Substitutions in a minibinder against a YCII-related domain-containing protein

The target was a YCII-related domain-containing protein, or possibly one domain of it.

Target sequence: MTRFLITYHGMPYPEREVIEPLRRALREWTEKSLGSALVDFGTPLLLGGQLSDGQATDAVQIDGYTIIEARDLADARALLADHPYLARGGTIQINECVEL

Starting binder sequence: GEEDEEDEEILERIKRVVRRLIKEAEEEGDYELAEILRELLESLENEPDRRLIIRLARRYAEENDVEDEEGLEEIVWYVLFKMTFFYPGFLEAQ

Backbone model:
């Protein structure tokens, strides 16, 4: 089992009409797809700024994160494929946590 | 300090908006949304959720130059959206 850092980007503008169905879909996805694969559900993230010696690179807005376990990248992608964030137009990035 | 006073001010404004939205949802027969908004109102009253909501609300207000009641509604939907997606304590409240 390998851990993956999942980051969420491009959060769509919130609309009242979608809050209720979104909450239902997310609860369902968490129960059906994550199950025991969940390591850390995460928190919302707020960009705190950057530190650099010289000019900083372009900042990347990250809306939140999750840490999951999966056998490999293919399984991690399969777990996330029906995440409700994607249906809302969001982007999910998957980074493998290399074990030492 | 001054930040604590500003936090209390924005929090009280948000609570007033949330209470109004609950009433509107009930009048429209949208009782599930009204319940979700009540959960948000409870979160606004209790740590650690209260602190999280203040941080989210202030960030949105700064980025969007919120000055009026419609902007405060946007803050409520933004906070609700962020907490639903990324805060397990709120997602699992029921």
């Amino acid at each position: 089992m390998t851990r993956f850092l999942i980051t969420y980007h491009g959060m769509p503008y919130p609309e009242r009409e979608v809050i209720e169905p979104l909450r239902r879909a997310l609860r369902e996805w968490t129960e059906k797809s994550l199950g025991s694969a969940l390591v850390d559900f995460g928190t919302p993230l707020l960009l705190g700024g950057q530190l650099s010696d010289g000019q900083a690179t372009d900042a990347v807005q990250i809306d939140g994160y999750t840490i999951i376990e999966a056998r490999d990248l293919a399984d991690a992608r399969a777990l996330l494929a029906d995440h409700p964030y994607l249906a809302r137009g969001g982007t999910i990035q998957i980074n493998e946590c290399v074990e030492l | 300090g001054e930040e604590d006073e500003e936090d209390e001010e924005i929090l009280e404004r948000i609570k007033r908006v949330v209470r109004r939205l609950i009433k509107e949802a009930e009048e429209e027969g949208d009782y599930e949304l009204a319940e979700i908004l009540r959960e948000l109102l409870e979160s606004l009253e209790n740590e650690p959720d209260r602190r999280l909501i203040i941080r989210l609300a202030r960030r949105y207000a700064e980025e969007n130059d919120v000055e009026d009641e419609e902007g405060l509604e946007e803050i409520v939907w933004y906070v609700l959206f962020k907490m639903t997606f990324f805060y397990p304590g709120f997602l699992e409240a029921q």

All structures and binding changes described here were computed for each variant, and none was measured.

The first variant changed the binder's Tyr87 to Asp and Leu91 to Glu, which together were predicted to disfavor binding. Leu91, in the fifth helix, had rested against the target's Leu26, Arg27 and Phe41, whereas glutamate reached only Arg23. Loop residue 87 lay at the fringe of the interface in both forms. A charged side chain probably suited the Leu26 and Phe41 surface poorly, although the two effects could not be separated. The starting design remained the template, the best design so far.

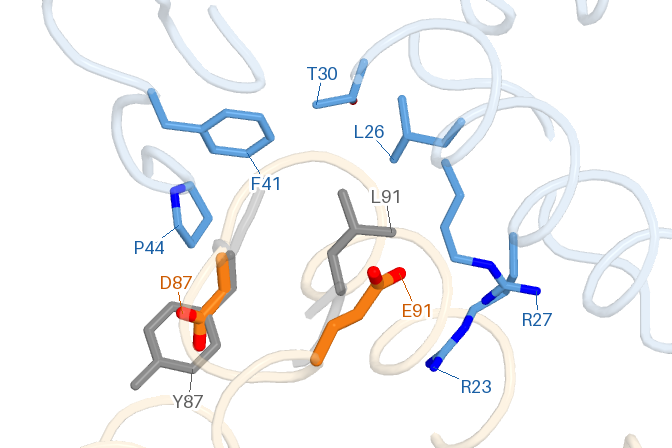
Tyr87 to Asp and Leu91 to Glu near the target's Arg23, Leu26, Arg27 and Phe41, with old side chains gray, new ones orange and target residues blue. Only one of the repeated predictions is pictured each time, with dashes for its possible hydrogen bonds; some don't hold up in repeat predictions, and the text doesn't count them.

Changing Phe81 to Arg and Phe86 to Ala, both in the fourth helix, made the binder far less sticky in the prediction. Phe81 had lain against the target's Met11, Pro14, Ile19 and Leu22, and Phe86 against Tyr8, Pro44, Asp63, Gly64 and Tyr85. The variant could not be placed reliably on the target, so its contacts were unknown. Exchanging one ring for a charge and the other for a methyl group presumably removed much of the hydrophobic anchoring. The pair was discarded.

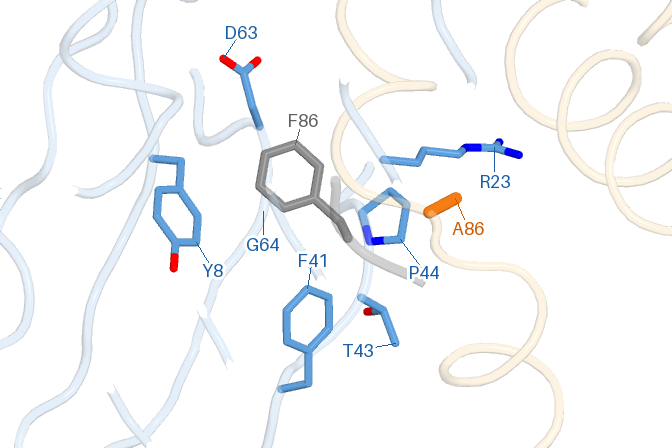
Phe86 to Ala, shown with the target's Tyr8, Pro44, Asp63 and Gly64.

Predicted binding after Phe86 to Ile alone was sharply reduced. Of the ring's partners on the target, isoleucine retained only Pro44, and the binder's Leu91 also lost touch with the target's Leu26. Hydrophobicity alone was evidently insufficient: a shorter, branched side chain seemed unable to span the site between Tyr8 and Tyr85 as a flat ring did. Phe86 stayed.

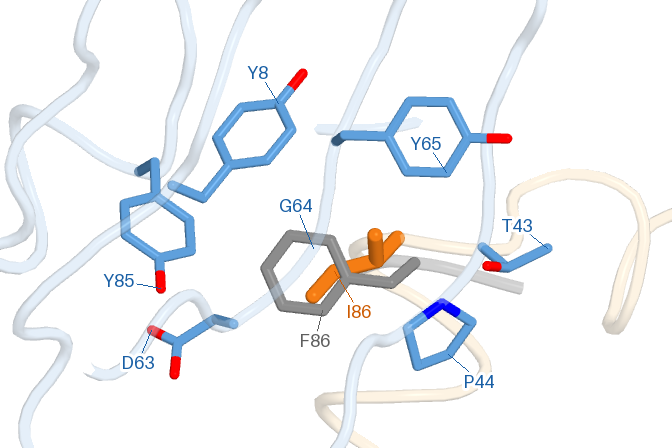
Phe86 to Ile, shown with the target's Tyr8, Pro44, Asp63, Gly64 and Tyr85.

For Thr84 to Val, in the fourth helix, the prediction was improved binding relative to the template. Threonine had touched the target's Arg23, and valine kept that contact while adding Leu22. The two side chains have nearly the same shape, so replacing a hydroxyl with a methyl group probably gave a better match to this nonpolar spot. Nearby, the binder's Phe81 gained the target's Val18, while Leu80 left Ile19. This variant became the template.

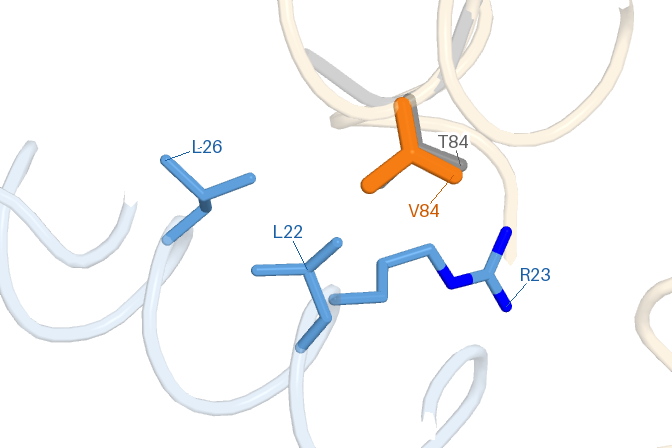
Thr84 to Val beside the target's Leu22, Arg23 and Leu26.

When Arg59 to Asp was introduced in the third helix, modelled binding held steady. Aspartate still touched the target's Leu46 but lacked arginine's hydrogen bond to the Leu47 backbone. That bond appeared dispensable, perhaps because the binder's Arg55 now also met Leu46. The template was unchanged.

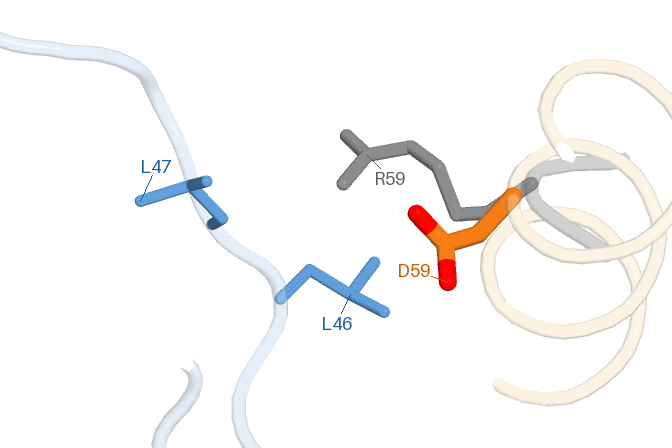
Arg59 to Asp beside the target's Leu46 and Leu47.

The variant Glu28 to Ala, in the first helix, matched the template in predicted affinity. Glutamate had formed a salt bridge with the target's Arg16, and alanine made no lasting contact. Exposed ion pairs often contribute little because water competes for both charges, which may have applied here. Glu28 was retained.

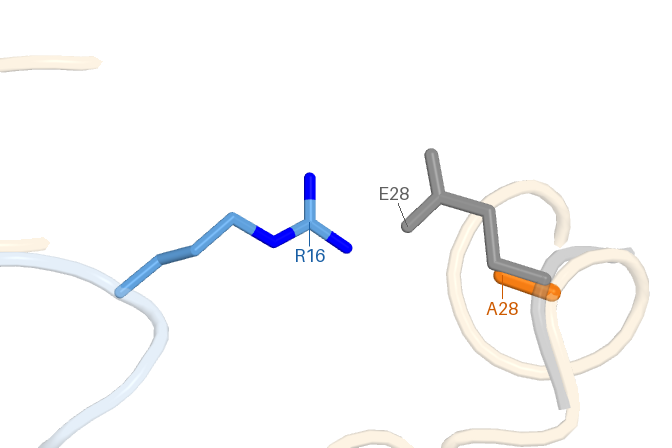
Glu28 to Ala near the target's Arg16.

Tyr78 to Val, within the fourth helix, had a neutral influence on predicted binding. Tyrosine had leaned on the target's Met11, and valine met Pro14 instead. The binder's Lys82 lost hydrogen bonds to the backbone of the target's Leu45 and Asp63, while Leu56 gained Pro44 and Leu80 regained Ile19. These changes may have offset one another, and valine was not adopted.

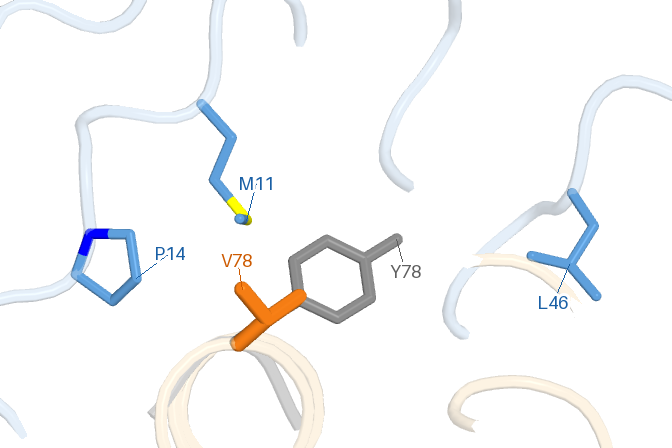
Tyr78 to Val among the target's Met11, Pro14 and Leu46.

Glu28 to Gln left the modelled binder no more or less sticky. The uncharged amide only grazed the target's Arg16, where glutamate had paired with it. Like alanine, it suggested that this salt bridge mattered little, and the template stood.

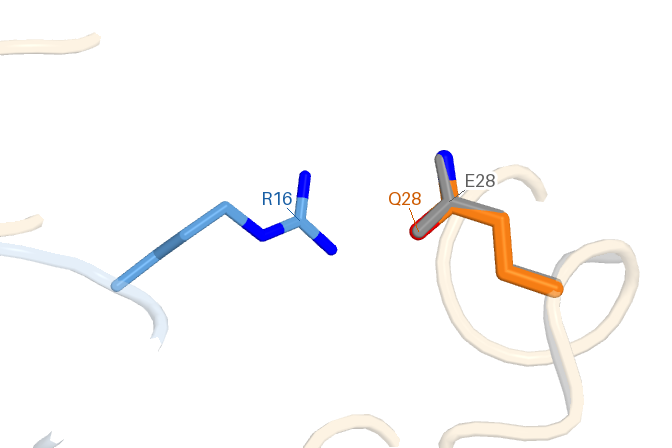
Glu28 to Gln near the target's Arg16.

Predicted binding after Asp30 to Glu and Leu91 to Met was essentially unchanged. Asp30, in a binder loop, had sat near the like charge of the target's Glu20, whereas the longer glutamate formed a salt bridge with Arg16. Methionine preserved leucine's contacts with the target's Leu26, Arg27 and Phe41 and added Thr30. A flexible nonpolar chain thus seemed acceptable at position 91, but the added contacts brought no net benefit, and neither substitution was kept.

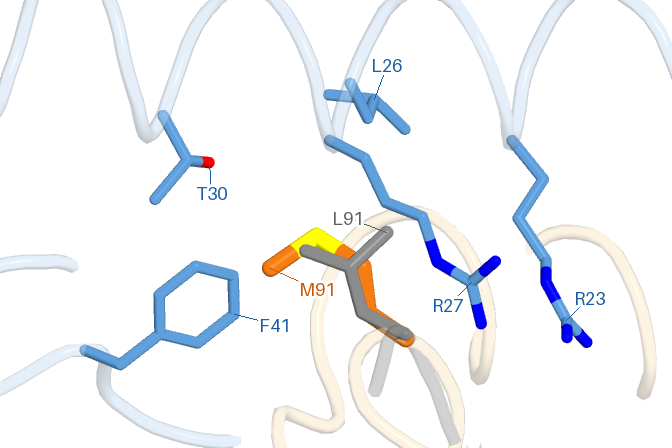
Leu91 to Met against the target's Leu26, Arg27, Thr30 and Phe41.

For Leu52 to Met, in the third helix, the computed result was binding level with the template. Both side chains lay against the target's Pro44, so one medium-sized nonpolar residue apparently served as well as the other. Leucine was retained.

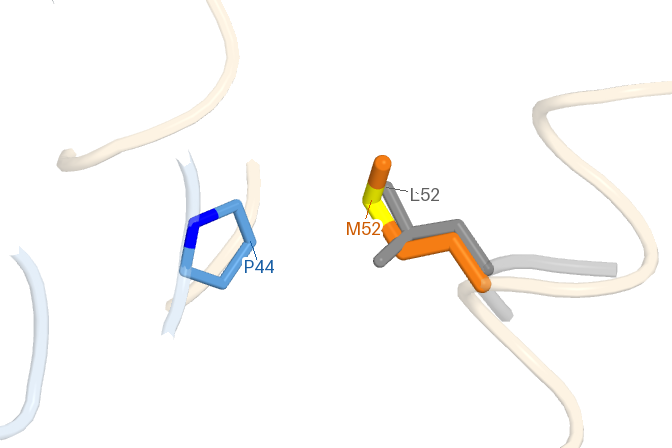
Leu52 to Met beside the target's Pro44.

When Pro88 to Gln was introduced in the fifth helix, the prediction was tighter binding. Glutamine touched the target's Phe41, as proline had. The differences lay farther along the binder, where Leu91 now met the target's Arg23, and both Leu91 and Ala93 formed backbone hydrogen bonds with it. Removing proline's backbone constraint may have let this end of the chain settle more closely. The variant became the template.

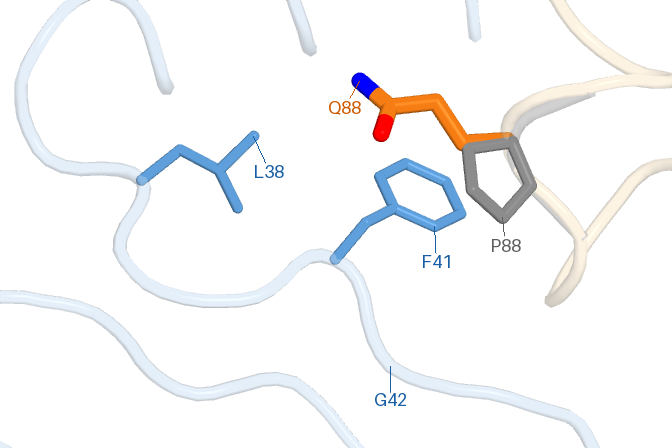
Pro88 to Gln near the target's Leu38, Phe41 and Gly42.

The variant combining Phe90 to Tyr and Leu91 to Trp showed a large loss of predicted affinity. Residue 90 lost its backbone hydrogen bond to the target's Arg23. Tryptophan touched Thr30 and Phe41 but gave up leucine's contacts with Arg23, Leu26 and Arg27, including the backbone hydrogen bonds. Its bulky ring may have displaced the fifth helix, though the tyrosine could have shared the blame. Both were discarded.

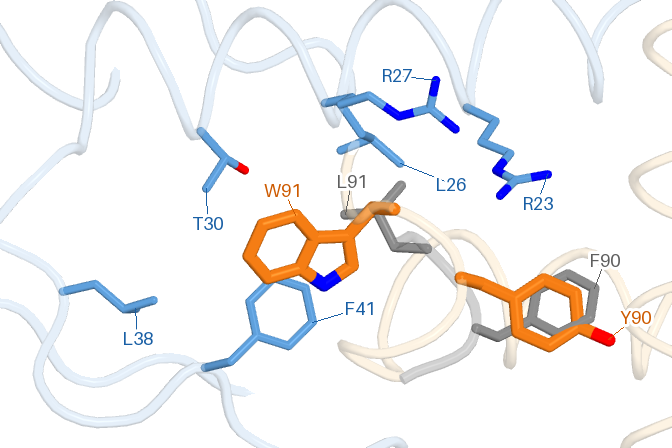
Phe90 to Tyr and Leu91 to Trp near the target's Arg23, Leu26, Arg27, Thr30 and Phe41.

Arg59 to His and Phe85 to Met were together predicted to favor binding. Histidine stayed against the target's Leu46 without the hydrogen bond to Leu47. Methionine, in the fourth helix, kept the ring's contacts with the target's Leu22, Leu26 and Tyr85 and added Tyr8 and His83, perhaps because a flexible chain fitted the site more fully. Elsewhere, the binder's Asp30 paired with the target's Arg16 and Glu74 hydrogen-bonded to Tyr13, while Lys82 lost its salt bridge with Asp63. Neither substitution was tested alone, so the credit belonged to the pair, and both entered the template.

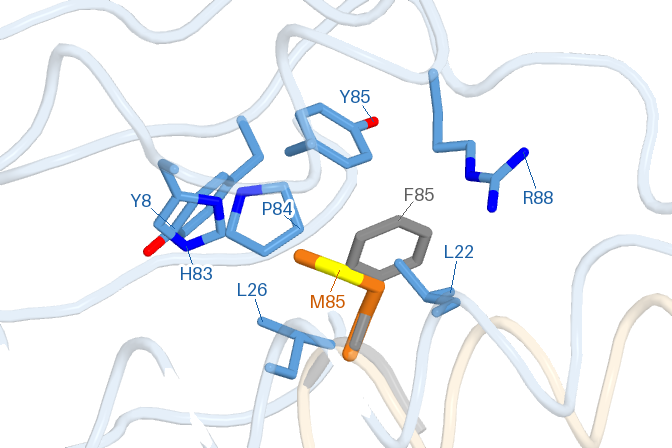
Phe85 to Met among the target's Tyr8, Leu22, Leu26, His83 and Tyr85.

Tyr87 to Ser rendered the binder less sticky in the prediction. Either residue merely brushed the target's Phe41, so direct contacts did not explain the decline. However, the binder's neighboring Phe86 lost the target's Tyr85, and Leu56 lost Leu46. The tyrosine may have helped hold nearby binder residues in position, a reading also consistent with the earlier aspartate variant. Tyr87 stayed.

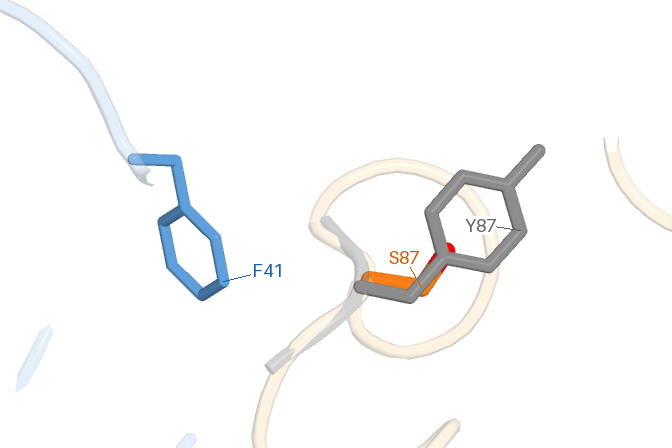
Tyr87 to Ser near the target's Phe41.

Predicted binding after Leu91 to Ala was reduced. Alanine kept only the target's Phe41, losing Arg23, Leu26 and Arg27 along with the backbone hydrogen bond to Arg27. This single substitution showed leucine's own contribution, which probably came from being long enough to reach the target's helix while still touching Phe41. Leucine was retained.

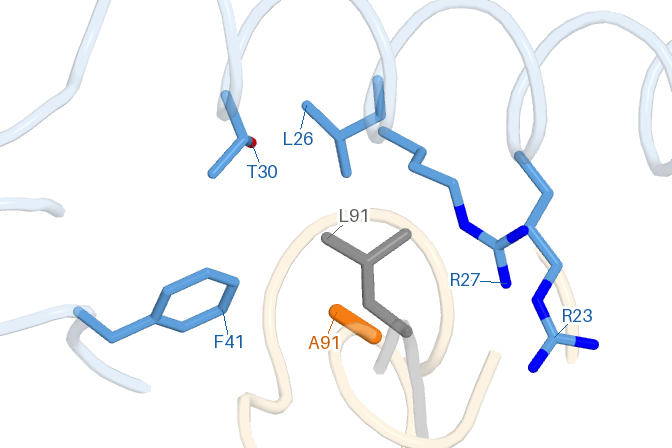
Leu91 to Ala, shown with the target's Arg23, Leu26, Arg27 and Phe41.

For Tyr78 to Phe, the prediction was weakened binding relative to the template. Tyrosine in this template lay against the target's Met11 and Pro14, whereas phenylalanine met Tyr13 instead. The binder also lost the hydrogen bond from Glu74 to the target's Tyr13 and the salt bridge from Asp30 to Arg16. Since valine had been tolerated earlier, the ring's altered placement seemed a likelier cause than any strict need for a hydroxyl. The substitution was dropped.

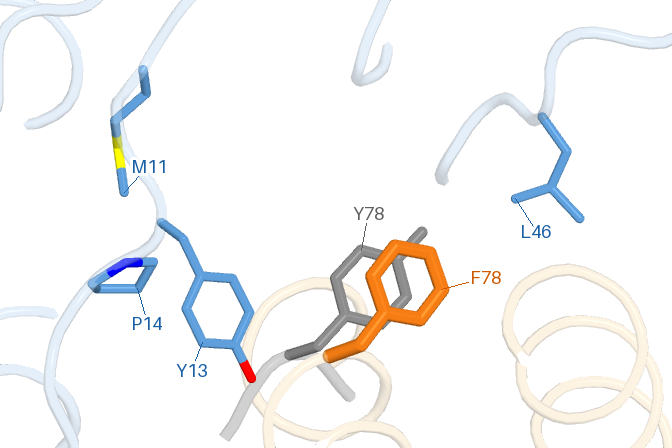
Tyr78 to Phe among the target's Met11, Tyr13 and Pro14.

When Tyr78 to Trp was introduced, modelled binding remained steady. Tryptophan preserved the contacts with the target's Met11 and Pro14. Both tolerated replacements at this position touched Pro14, suggesting that placement against this target loop mattered more than size. With no gain, tyrosine was kept.

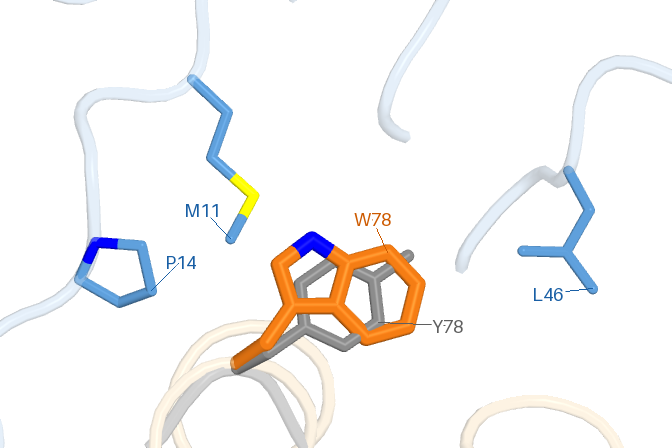
Tyr78 to Trp beside the target's Met11 and Pro14.

The variant Glu92 to Met, in the fifth helix, was on a par with the template in predicted affinity. Glutamate had only skimmed the target's Arg27 and Thr30, and methionine only skimmed Arg27. The position was probably too peripheral for its charge to matter, and the template stood.

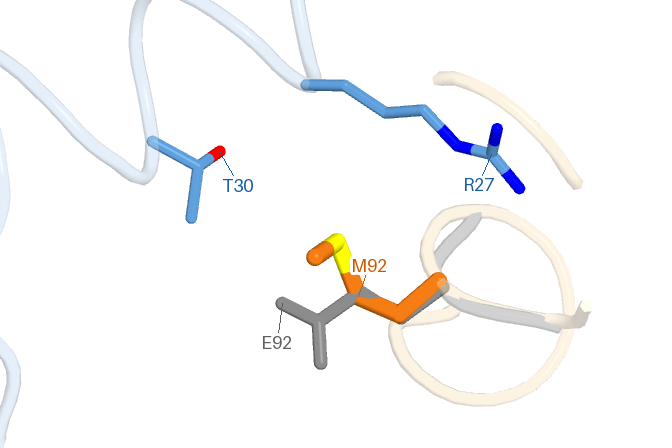
Glu92 to Met near the target's Arg27 and Thr30.

Ile36 to Leu combined with Leu91 to Ala was predicted to disfavor binding strongly. Alanine again touched only the target's Phe41. In the second helix, Ile36 had met the target's Ile19, Glu20 and Arg23, but leucine reached only Arg23. The loss exceeded that from Leu91 to Ala alone, suggesting that isoleucine's branching fitted the target's helix better, at least in this background. Neither substitution was kept.

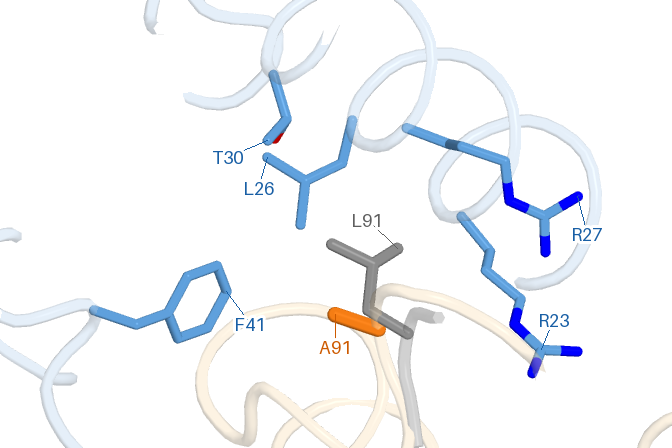
Leu91 to Ala, shown with the target's Leu26, Arg27, Thr30 and Phe41.

The best design overall carried Arg59 to His, Thr84 to Val, Phe85 to Met and Pro88 to Gln. Its interface was modelled with confidence, and its predicted binding was far better than that of the starting design.

Final binder sequence: GEEDEEDEEILERIKRVVRRLIKEAEEEGDYELAEILRELLESLENEPDRRLIIRLARHYAEENDVEDEEGLEEIVWYVLFKMVMFYQGFLEAQ

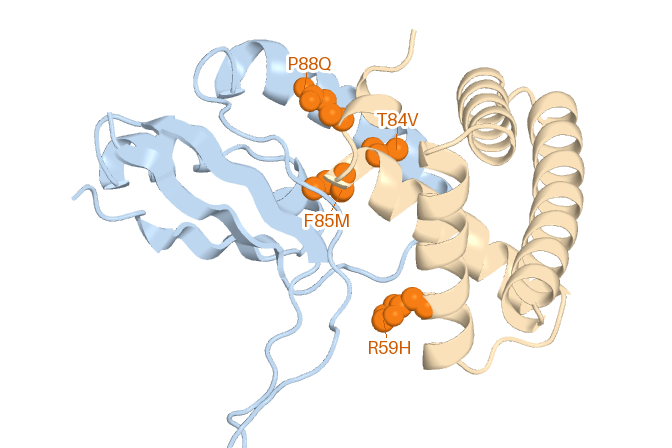
The final complex, with the target pale blue, the binder pale orange and the side chains that differ from the start as orange spheres.

For this target, the predictions favored a largely nonpolar core on the binder's fourth helix. They preferred a flat aromatic ring at position 86, spanning the target's Tyr8, Pro44 and Tyr85, and valine at 84 against Leu22. Phe81 covered the target's Met11 and Leu22, and Met85 reached Tyr8 and Leu26, although each position was varied only in a pair. Around this core, the predictions favored a medium-sized nonpolar chain at 91 against the target's Leu26 and Phe41, isoleucine at 36 beside Ile19, tyrosine at 87, glutamine over proline at 88, and a residue at 78 that stayed against Pro14.

Binder positions 28, 52, 59 and 92 tolerated the replacements tried, and adding or removing a salt bridge to the target's Arg16 did not by itself track predicted binding. The changes to avoid were loss of the ring at 86, small polar residues at 87, phenylalanine at 78 and alanine at 91. On the weaker evidence of paired substitutions, the predictions also disfavored a charge at 81 and a charged or very bulky side chain at 91.